# Designing a minibinder for a phage gene 61 protein

The target is the gene 61 protein of a Mycobacterium phage, or possibly one domain of it. The site is mostly helical, with tryptophan, methionine and phenylalanine side chains set among charged residues.

Target sequence: MRRVLITGSRVWKDRTTVWDALADELHRSPYGLVVVHGGARGADDIADRWAWGMRQEGFNVTPELHRADWEWHGKKAGVLRNIEMVRAGADVCLAFPLGRSVGTRHCMREAQKAGIPVINFGDKP

Starting 65-residue minibinder: MPSPSSSPAERFHRAYQRGQLSHAELVALLARFTEDEILRAYVAFIREGGREGQRAFRELLRALQ

This is the structural model for those sequences.
């Protein structure tokens, strides 16, 4: 199955951009799609709802959630979750940063270092 | 559970397939849909039309924004 890593702003509102990016990957994926995300608001939530909606309609789409453990890791939880998602592996990273989006851009850098292609649908650096 | 063909999203897709509504009329209907209804309509377009269904619905969503 093709693995798509989602990262993006918690205030991302443009669902069309997220939905179309995911649908494009699904069309490339004859054996199905895994949507890897961190369970945040914004881009993550849009992607998660898309994945469940496709799955309910019989598409081979599986959401894979990686929650940050704020209780155990405190301020580092988001960074550690991003590293965990990248280490789990992905065929592509779809990024939806707005403004500074420090966490999103961190995830993009981790993906790039791991050799995962990053497609940026949001604000440029 | 009601038949999928009876839902607003399924009726919307069927109206699109049959050419019953103009582009502007379709956009006006989507403007009244809940987010869940919009998602379900998007999925129906993908299911029935693949890439072409995706492109058609994207144009409707862009016009809605």
């Amino acid at each position: 199955m093709r693995r798509v890593l989602i990262t993006g702003s918690r205030v991302w509102k443009d669902r069309t951009t997220v939905w179309d990016a995911l649908a494009d990957e699904l069309h490339r994926s004859p054996y199905g799609l895994v949507v890897v995300h961190g369970g945040a608001r914004g881009a993550d939530d849009i992607a998660d709802r898309w994945a469940w909606g496709m799955r309910q309609e019989g598409f081979n789409v599986t959401p894979e959630l990686h929650r940050a453990d704020w209780e155990w890791h405190g301020k580092k939880a988001g960074v550690l979750r991003n590293i965990e998602m990248v280490r789990a592996g992905a065929d592509v990273c779809l990024a939806f940063p707005l403004g500074r989006s420090v966490g999103t851009r961190h995830c993009m850098r981790e993906a790039q270092k791991a050799g995962i292609p990053v497609i940026n649908f949001g604000d440029k650096p | 559970m009601p038949s999928p063909s009876s839902s607003p999203a399924e009726r919307f897709h069927r109206a699109y397939q049959r050419g019953q509504l103009s582009h502007a009329e379709l956009v006006a209907l989507l403007a009244r849909f809940t987010e869940d209804e919009i998602l379900r309509a998007y999925v129906a377009f993908i299911r029935e039309g693949g890439r072409e269904g995706q492109r058609a619905f994207r144009e409707l969503l862009r016009a809605l924004q």

Every structure, gain, loss and neutral effect described here is computed, not measured. Each mutant is made from the reference, the best design so far, and compared with it. Residues belong to the binder unless labelled as the target's.

## Helices 3 and 4 and the C-terminus

Leu39 rests on target Trp19 and Trp50, Arg47 contacts target Glu57 and Phe59, and Gln65 hydrogen-bonds to target Asp14. What do Leu39Ile, Arg47Lys and Gln65Glu do together?

Result: Predicted binding is essentially unchanged, so the starting design remains the reference. Ile39 meets target Trp19 and Gly53, Lys47 keeps arginine's contacts, and Glu65 pairs with target Arg15 but approaches the like-charged target Asp14. Gains and losses may cancel.

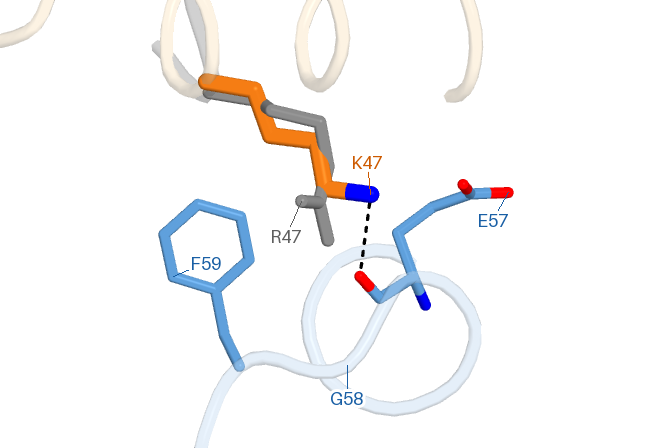
Arg47Lys beside target Glu57 and Phe59, with the old side chain gray, the new one orange and target residues blue. Each close-up shows one of several predicted models, with close polar atoms joined by dashes; the text counts only contacts that most of the models share.

Ile38 lies against target Arg15 and Trp19. How does Ile38Gln fare?

Result: Predicted affinity holds about steady. A hydrogen bond to target Arg15 perhaps offsets the lost packing.

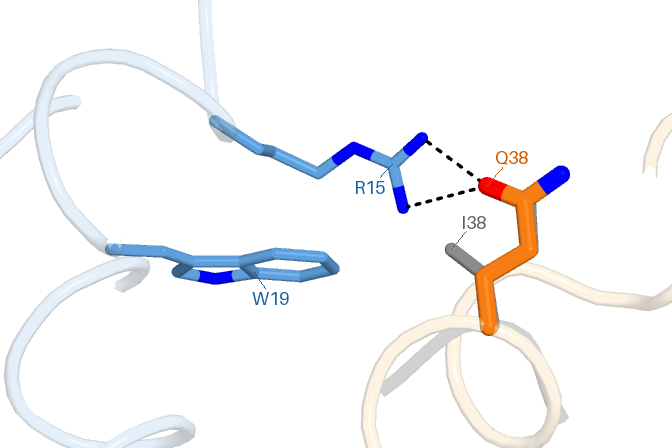
Ile38Gln with target Arg15 and Trp19.

On helix 4, Gln54 hydrogen-bonds to target Asp20, Asp24 and His27 and touches target Ala23. What follows from Gln54Leu?

Result: Predicted affinity decreases sharply. Leucine keeps only the contact with target Ala23. Its side chain cannot form hydrogen bonds, which likely leaves the polar cluster unsatisfied.

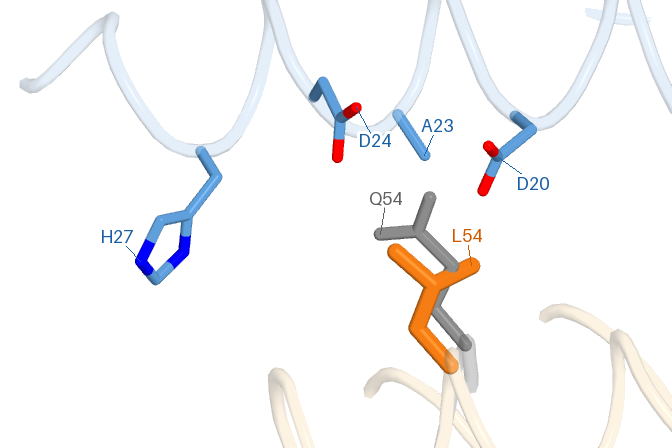
Gln54Leu among target Asp20, Ala23, Asp24 and His27.

## Helix 3 and the target's nonpolar patch

Leu39 and Tyr42 both touch target Trp19 and Trp50, and Tyr42 hydrogen-bonds to target Asp20 and the backbone of target Trp19. What happens with Leu39Ile plus Tyr42His?

Result: This mutant probably underperforms in silico. Ile39 exchanges target Trp50 for target Gly53, while His42 trades tyrosine's hydrogen bonds for one to target Trp50. Neither replacement can be singled out.

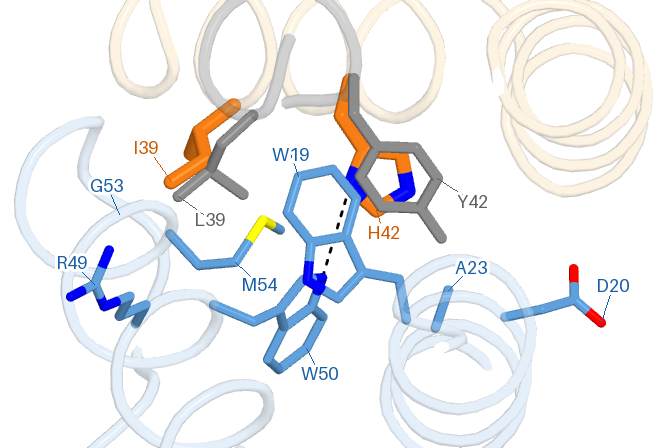
Tyr42His and Leu39Ile near target Trp19, Asp20, Trp50 and Gly53.

Tyr42 sits on the target's tryptophans, Val43 on target Met54 and Glu57, and Arg51 on target His27. What is the effect of Tyr42Leu, Val43Trp and Arg51Asp?

Result: Predicted binding is greatly reduced. The binder cannot be placed reliably, so contacts offer no explanation. Crowding by the bulky Trp43 is one possibility.

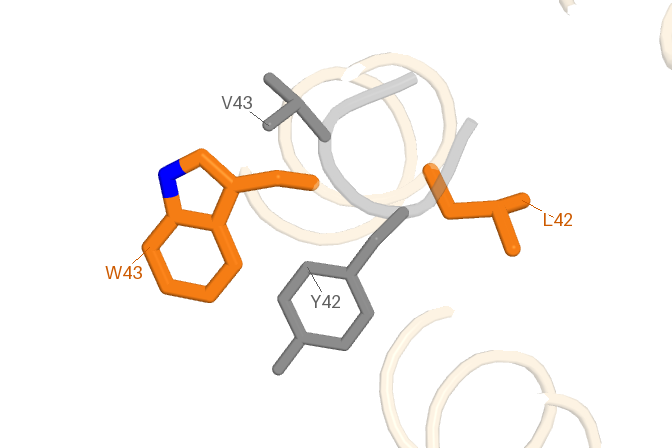
Tyr42Leu and Val43Trp, with the reference binder laid onto the mutant's pose.

Arg40 forms a salt bridge with target Glu57. What does Arg40Gln do?

Result: Predicted binding is about unchanged. Gln40 makes no lasting target contact, suggesting that the bridge is dispensable, though a new one between Asp36 and target Arg49 may compensate.

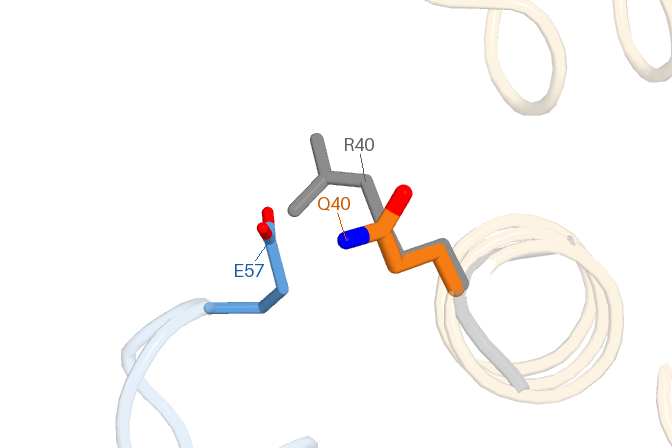
Arg40Gln beside target Glu57.

Ile38 touches target Arg15 and Trp19, Tyr42 meets target Trp19, Asp20 and Trp50, and Arg62 contacts target Asp14 and Thr16. How do Ile38Phe, Tyr42Leu and Arg62Gln fare?

Result: The mutant underperforms in silico by a wide margin. Phe38 keeps isoleucine's partners, but Leu42 retains only target Trp19 and Gln62 disengages. Lost polar and aromatic contacts may contribute together.

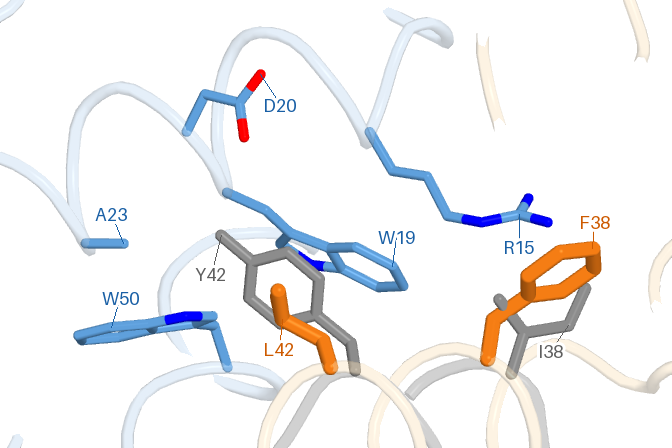
Tyr42Leu and Ile38Phe with target Arg15, Trp19, Asp20 and Trp50.

Arg40 pairs with target Glu57, and Val43 lies against target Met54 and Glu57. What comes of Arg40Gln with Val43Ala?

Result: Predicted affinity increases, and both replacements enter the reference. Gln40 touches target Glu57, Ala43 keeps valine's partners, and Leu39 and Tyr42 now reach target Gly53 and Ala23, respectively. Because Arg40Gln alone is neutral, alanine is the likely cause, perhaps letting helix 3 settle closer.

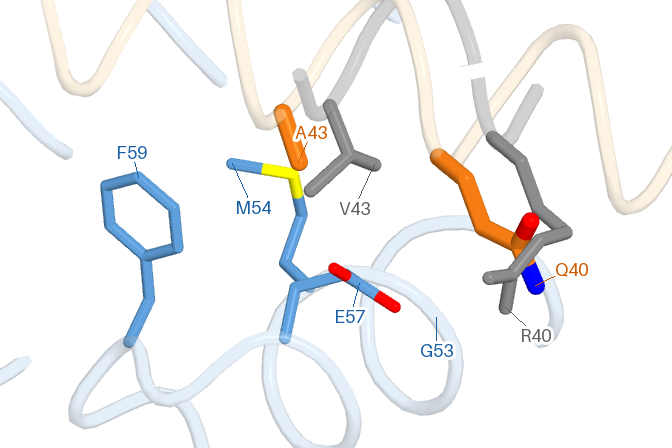
Val43Ala and Arg40Gln facing target Gly53, Met54, Glu57 and Phe59.

Leu39 now contacts target Trp19, Trp50 and Gly53, Gln40 touches target Glu57, and Arg62 meets target Thr16. What about Leu39Asp, Gln40Lys and Arg62Thr?

Result: Predicted binding is reduced. Lys40 forms a salt bridge with target Glu57, but Asp39 and Thr62 only graze the target. A carboxylate facing the nonpolar patch is a plausible cost, though it is not tested alone.

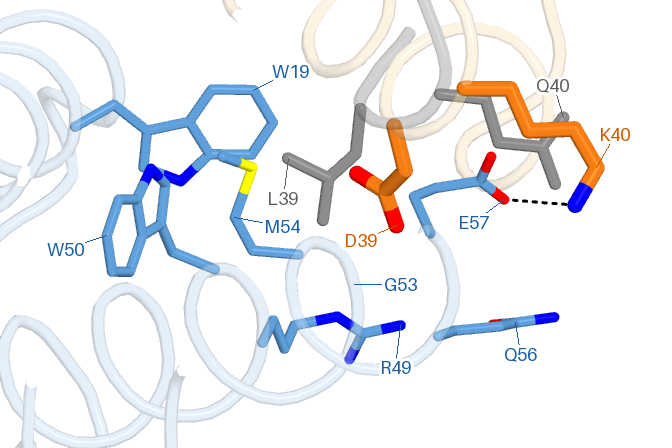
Leu39Asp and Gln40Lys near target Trp19, Trp50, Gly53 and Glu57.

## Along the target helix from Arg15 to His27

Arg51 leans on target His27, and Gln54 hydrogen-bonds to target Asp20, Asp24 and His27. What do Arg51Pro and Gln54His bring?

Result: Predicted affinity decreases. Pro51 still touches target His27, and His54 bonds to target Asp20 and His27 but not target Asp24. The thinner network, proline's constraint on helix 4, or both may be responsible.

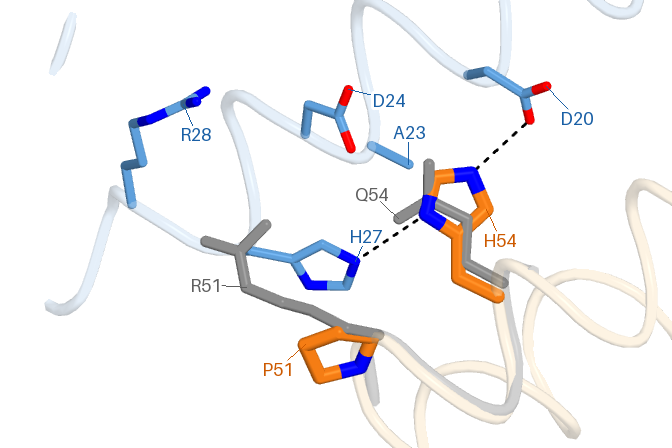
Gln54His and Arg51Pro with target Asp20, Asp24, His27 and Arg28.

Tyr42 lies on target Trp19 and Ala23 and hydrogen-bonds to target Asp20 and the target Trp19 backbone. How does Tyr42His do alone?

Result: Predicted binding is slightly improved, and His42 is carried forward. It contacts only target Trp19, so its own contacts do not explain the gain, although Ile38 and Leu61 now reach target Arg15. Given the earlier probable loss alongside Leu39Ile, histidine's value may depend on neighbors such as Ala43.

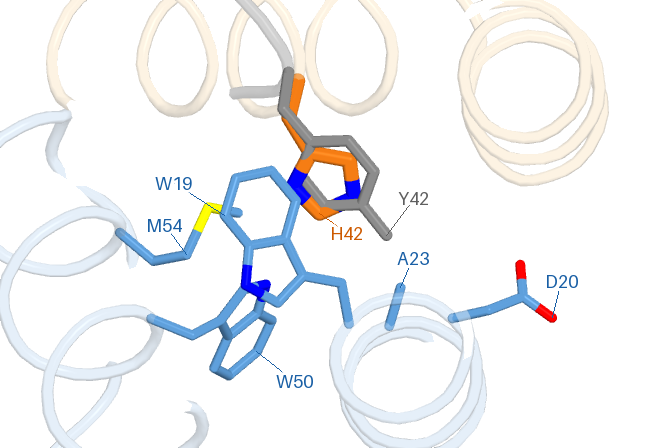
Tyr42His near target Trp19, Asp20, Ala23 and Trp50.

Ser3 has no stable target partner, Ile38 touches target Arg15 and Trp19, and Arg47 engages target Glu57 and Phe59. What follows from Ser3Pro, Ile38Gln and Arg47Lys?

Result: The mutant roughly ties with the reference in silico. Pro3 stays uninvolved, Gln38 hydrogen-bonds to target Arg15, and Lys47 preserves arginine's interactions, so both interface replacements look like even trades.

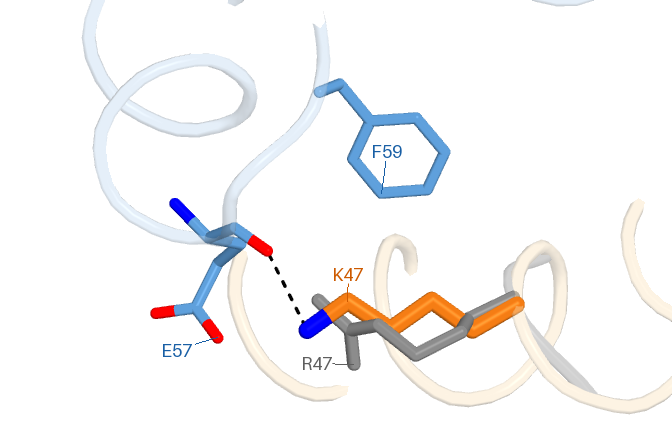
Arg47Lys with target Glu57 and Phe59.

Leu39 rests on target Trp19, Trp50 and Gly53, Ile46 touches target Phe59, and Gln54 bonds to the target's polar cluster. What happens with Leu39Trp, Ile46Leu and Gln54Phe?

Result: Predicted affinity decreases steeply. Trp39 adds contact with target Met54 and a hydrogen bond to the target Gly53 backbone, and Leu46 keeps target Phe59. Phe54 presses against target Asp20, Ala23 and Asp24 without hydrogen bonds. The parallel with Gln54Leu makes it a suspect, without clearing the other replacements.

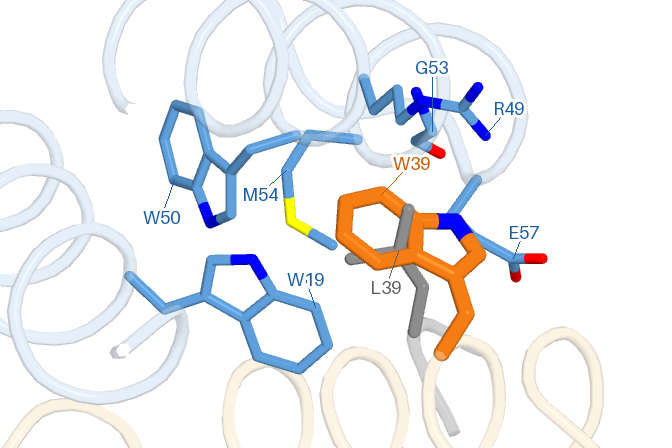
Leu39Trp among target Trp19, Trp50, Gly53 and Met54.

## The C-terminus and the length of helix 3

Gln65 hydrogen-bonds to target Asp14 and Thr16. What does Gln65Glu do by itself?

Result: Predicted binding is effectively unchanged. Glu65 forms a salt bridge with target Arg15 and bonds to target Thr16, but repulsion from target Asp14 may cancel the benefit.

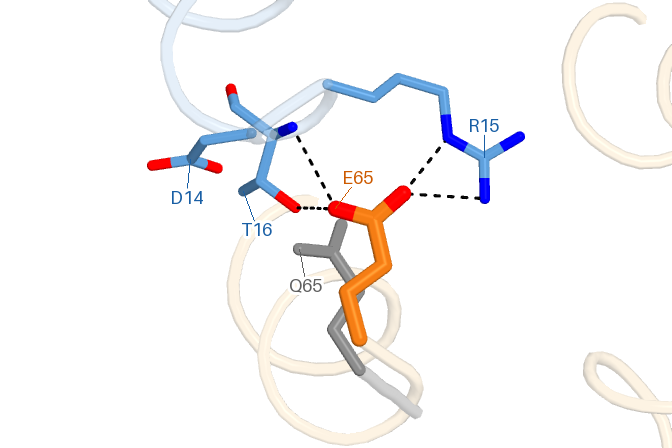
Gln65Glu beside target Asp14, Arg15 and Thr16.

Leu39 contacts target Trp19, Trp50 and Gly53. How does Leu39Ile fare alone?

Result: Predicted affinity stays about level. Ile39 keeps those partners and adds target Arg49, so the two similarly sized nonpolar side chains appear interchangeable.

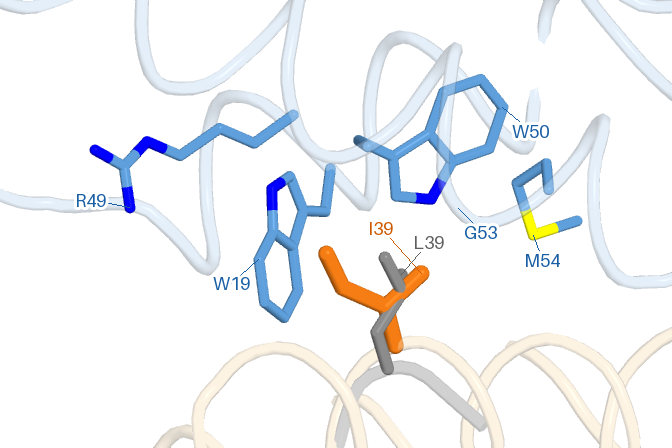
Leu39Ile with target Trp19, Arg49, Trp50 and Gly53.

Ile38 touches target Arg15 and Trp19, Leu39 sits on the nonpolar patch, and Gln65 bonds to target Asp14 and Thr16. What do Ile38Gln, Leu39Ile and Gln65Glu do together?

Result: The mutant slightly outperforms the reference in silico and takes its place. Gln38 hydrogen-bonds to target Arg15 while touching target Trp19, Ile39 meets target Trp19, Gly53 and Met54, and Glu65 engages target Arg15 and Thr16. Binder Glu35 and Phe57 also reach target Trp19. Each replacement is neutral when tried alone, so small effects may be adding up.

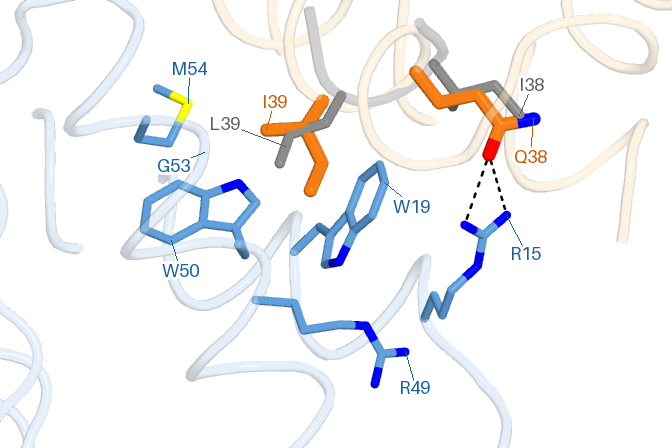
Leu39Ile and Ile38Gln near target Arg15, Trp19, Gly53 and Met54.

Arg47 hydrogen-bonds to the backbone of target Glu57 and lies on target Phe59, while binder Glu59 has no persistent target contact. What is the effect of Arg47Lys with Glu59Asp?

Result: Predicted binding is about unchanged, and neither replacement is kept. Lys47 reproduces arginine's contacts and Asp59 remains uninvolved, which likely explains the tie.

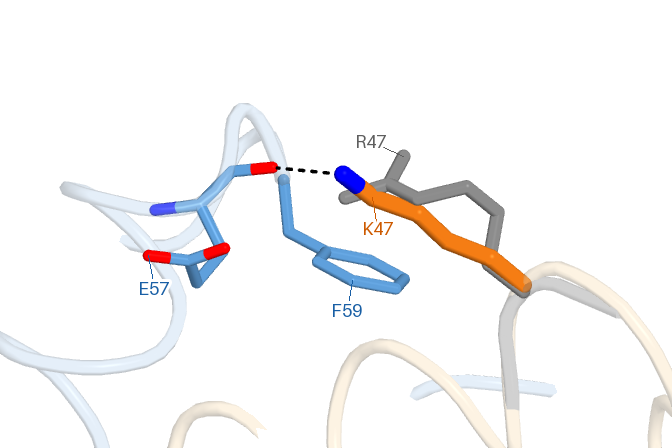
Arg47Lys next to target Glu57 and Phe59.

## The whole interface

The best design carries Ile38Gln, Leu39Ile, Arg40Gln, Tyr42His, Val43Ala and Gln65Glu, and it far outperforms the starting design in silico, with a confidently modelled interface.

Final sequence: MPSPSSSPAERFHRAYQRGQLSHAELVALLARFTEDEQIQAHAAFIREGGREGQRAFRELLRALE

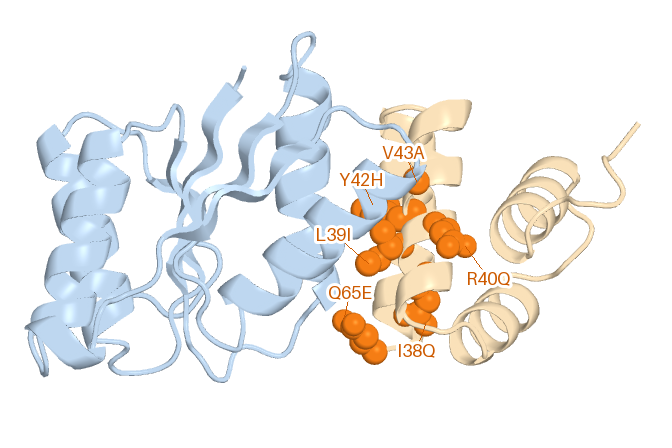
The final complex, with the target pale blue, the binder pale orange and side chains that differ from the start as orange spheres.

The predictions most clearly favor glutamine at binder position 54, where its amide can donate and accept hydrogen bonds among target Asp20, Asp24 and His27. On helix 3, they favor leucine or isoleucine at 39 and a polar aromatic ring at 42, both against target Trp19, with a small side chain at 43 facing target Met54. Ile46, Arg58 and Leu61 contact target Phe59, Asp20 and Trp19, respectively, but their importance is not tested separately.

Around target Arg15, binder Gln38 and Glu65 are mildly favored in combination with Ile39. Position 47 accepts arginine or lysine, and position 40 needs no positive charge. The predictions argue against a nonpolar residue at 54. They also disfavor mutants containing Asp39, Trp39, Leu42, Trp43, Pro51 or His54, although these appear only alongside other replacements.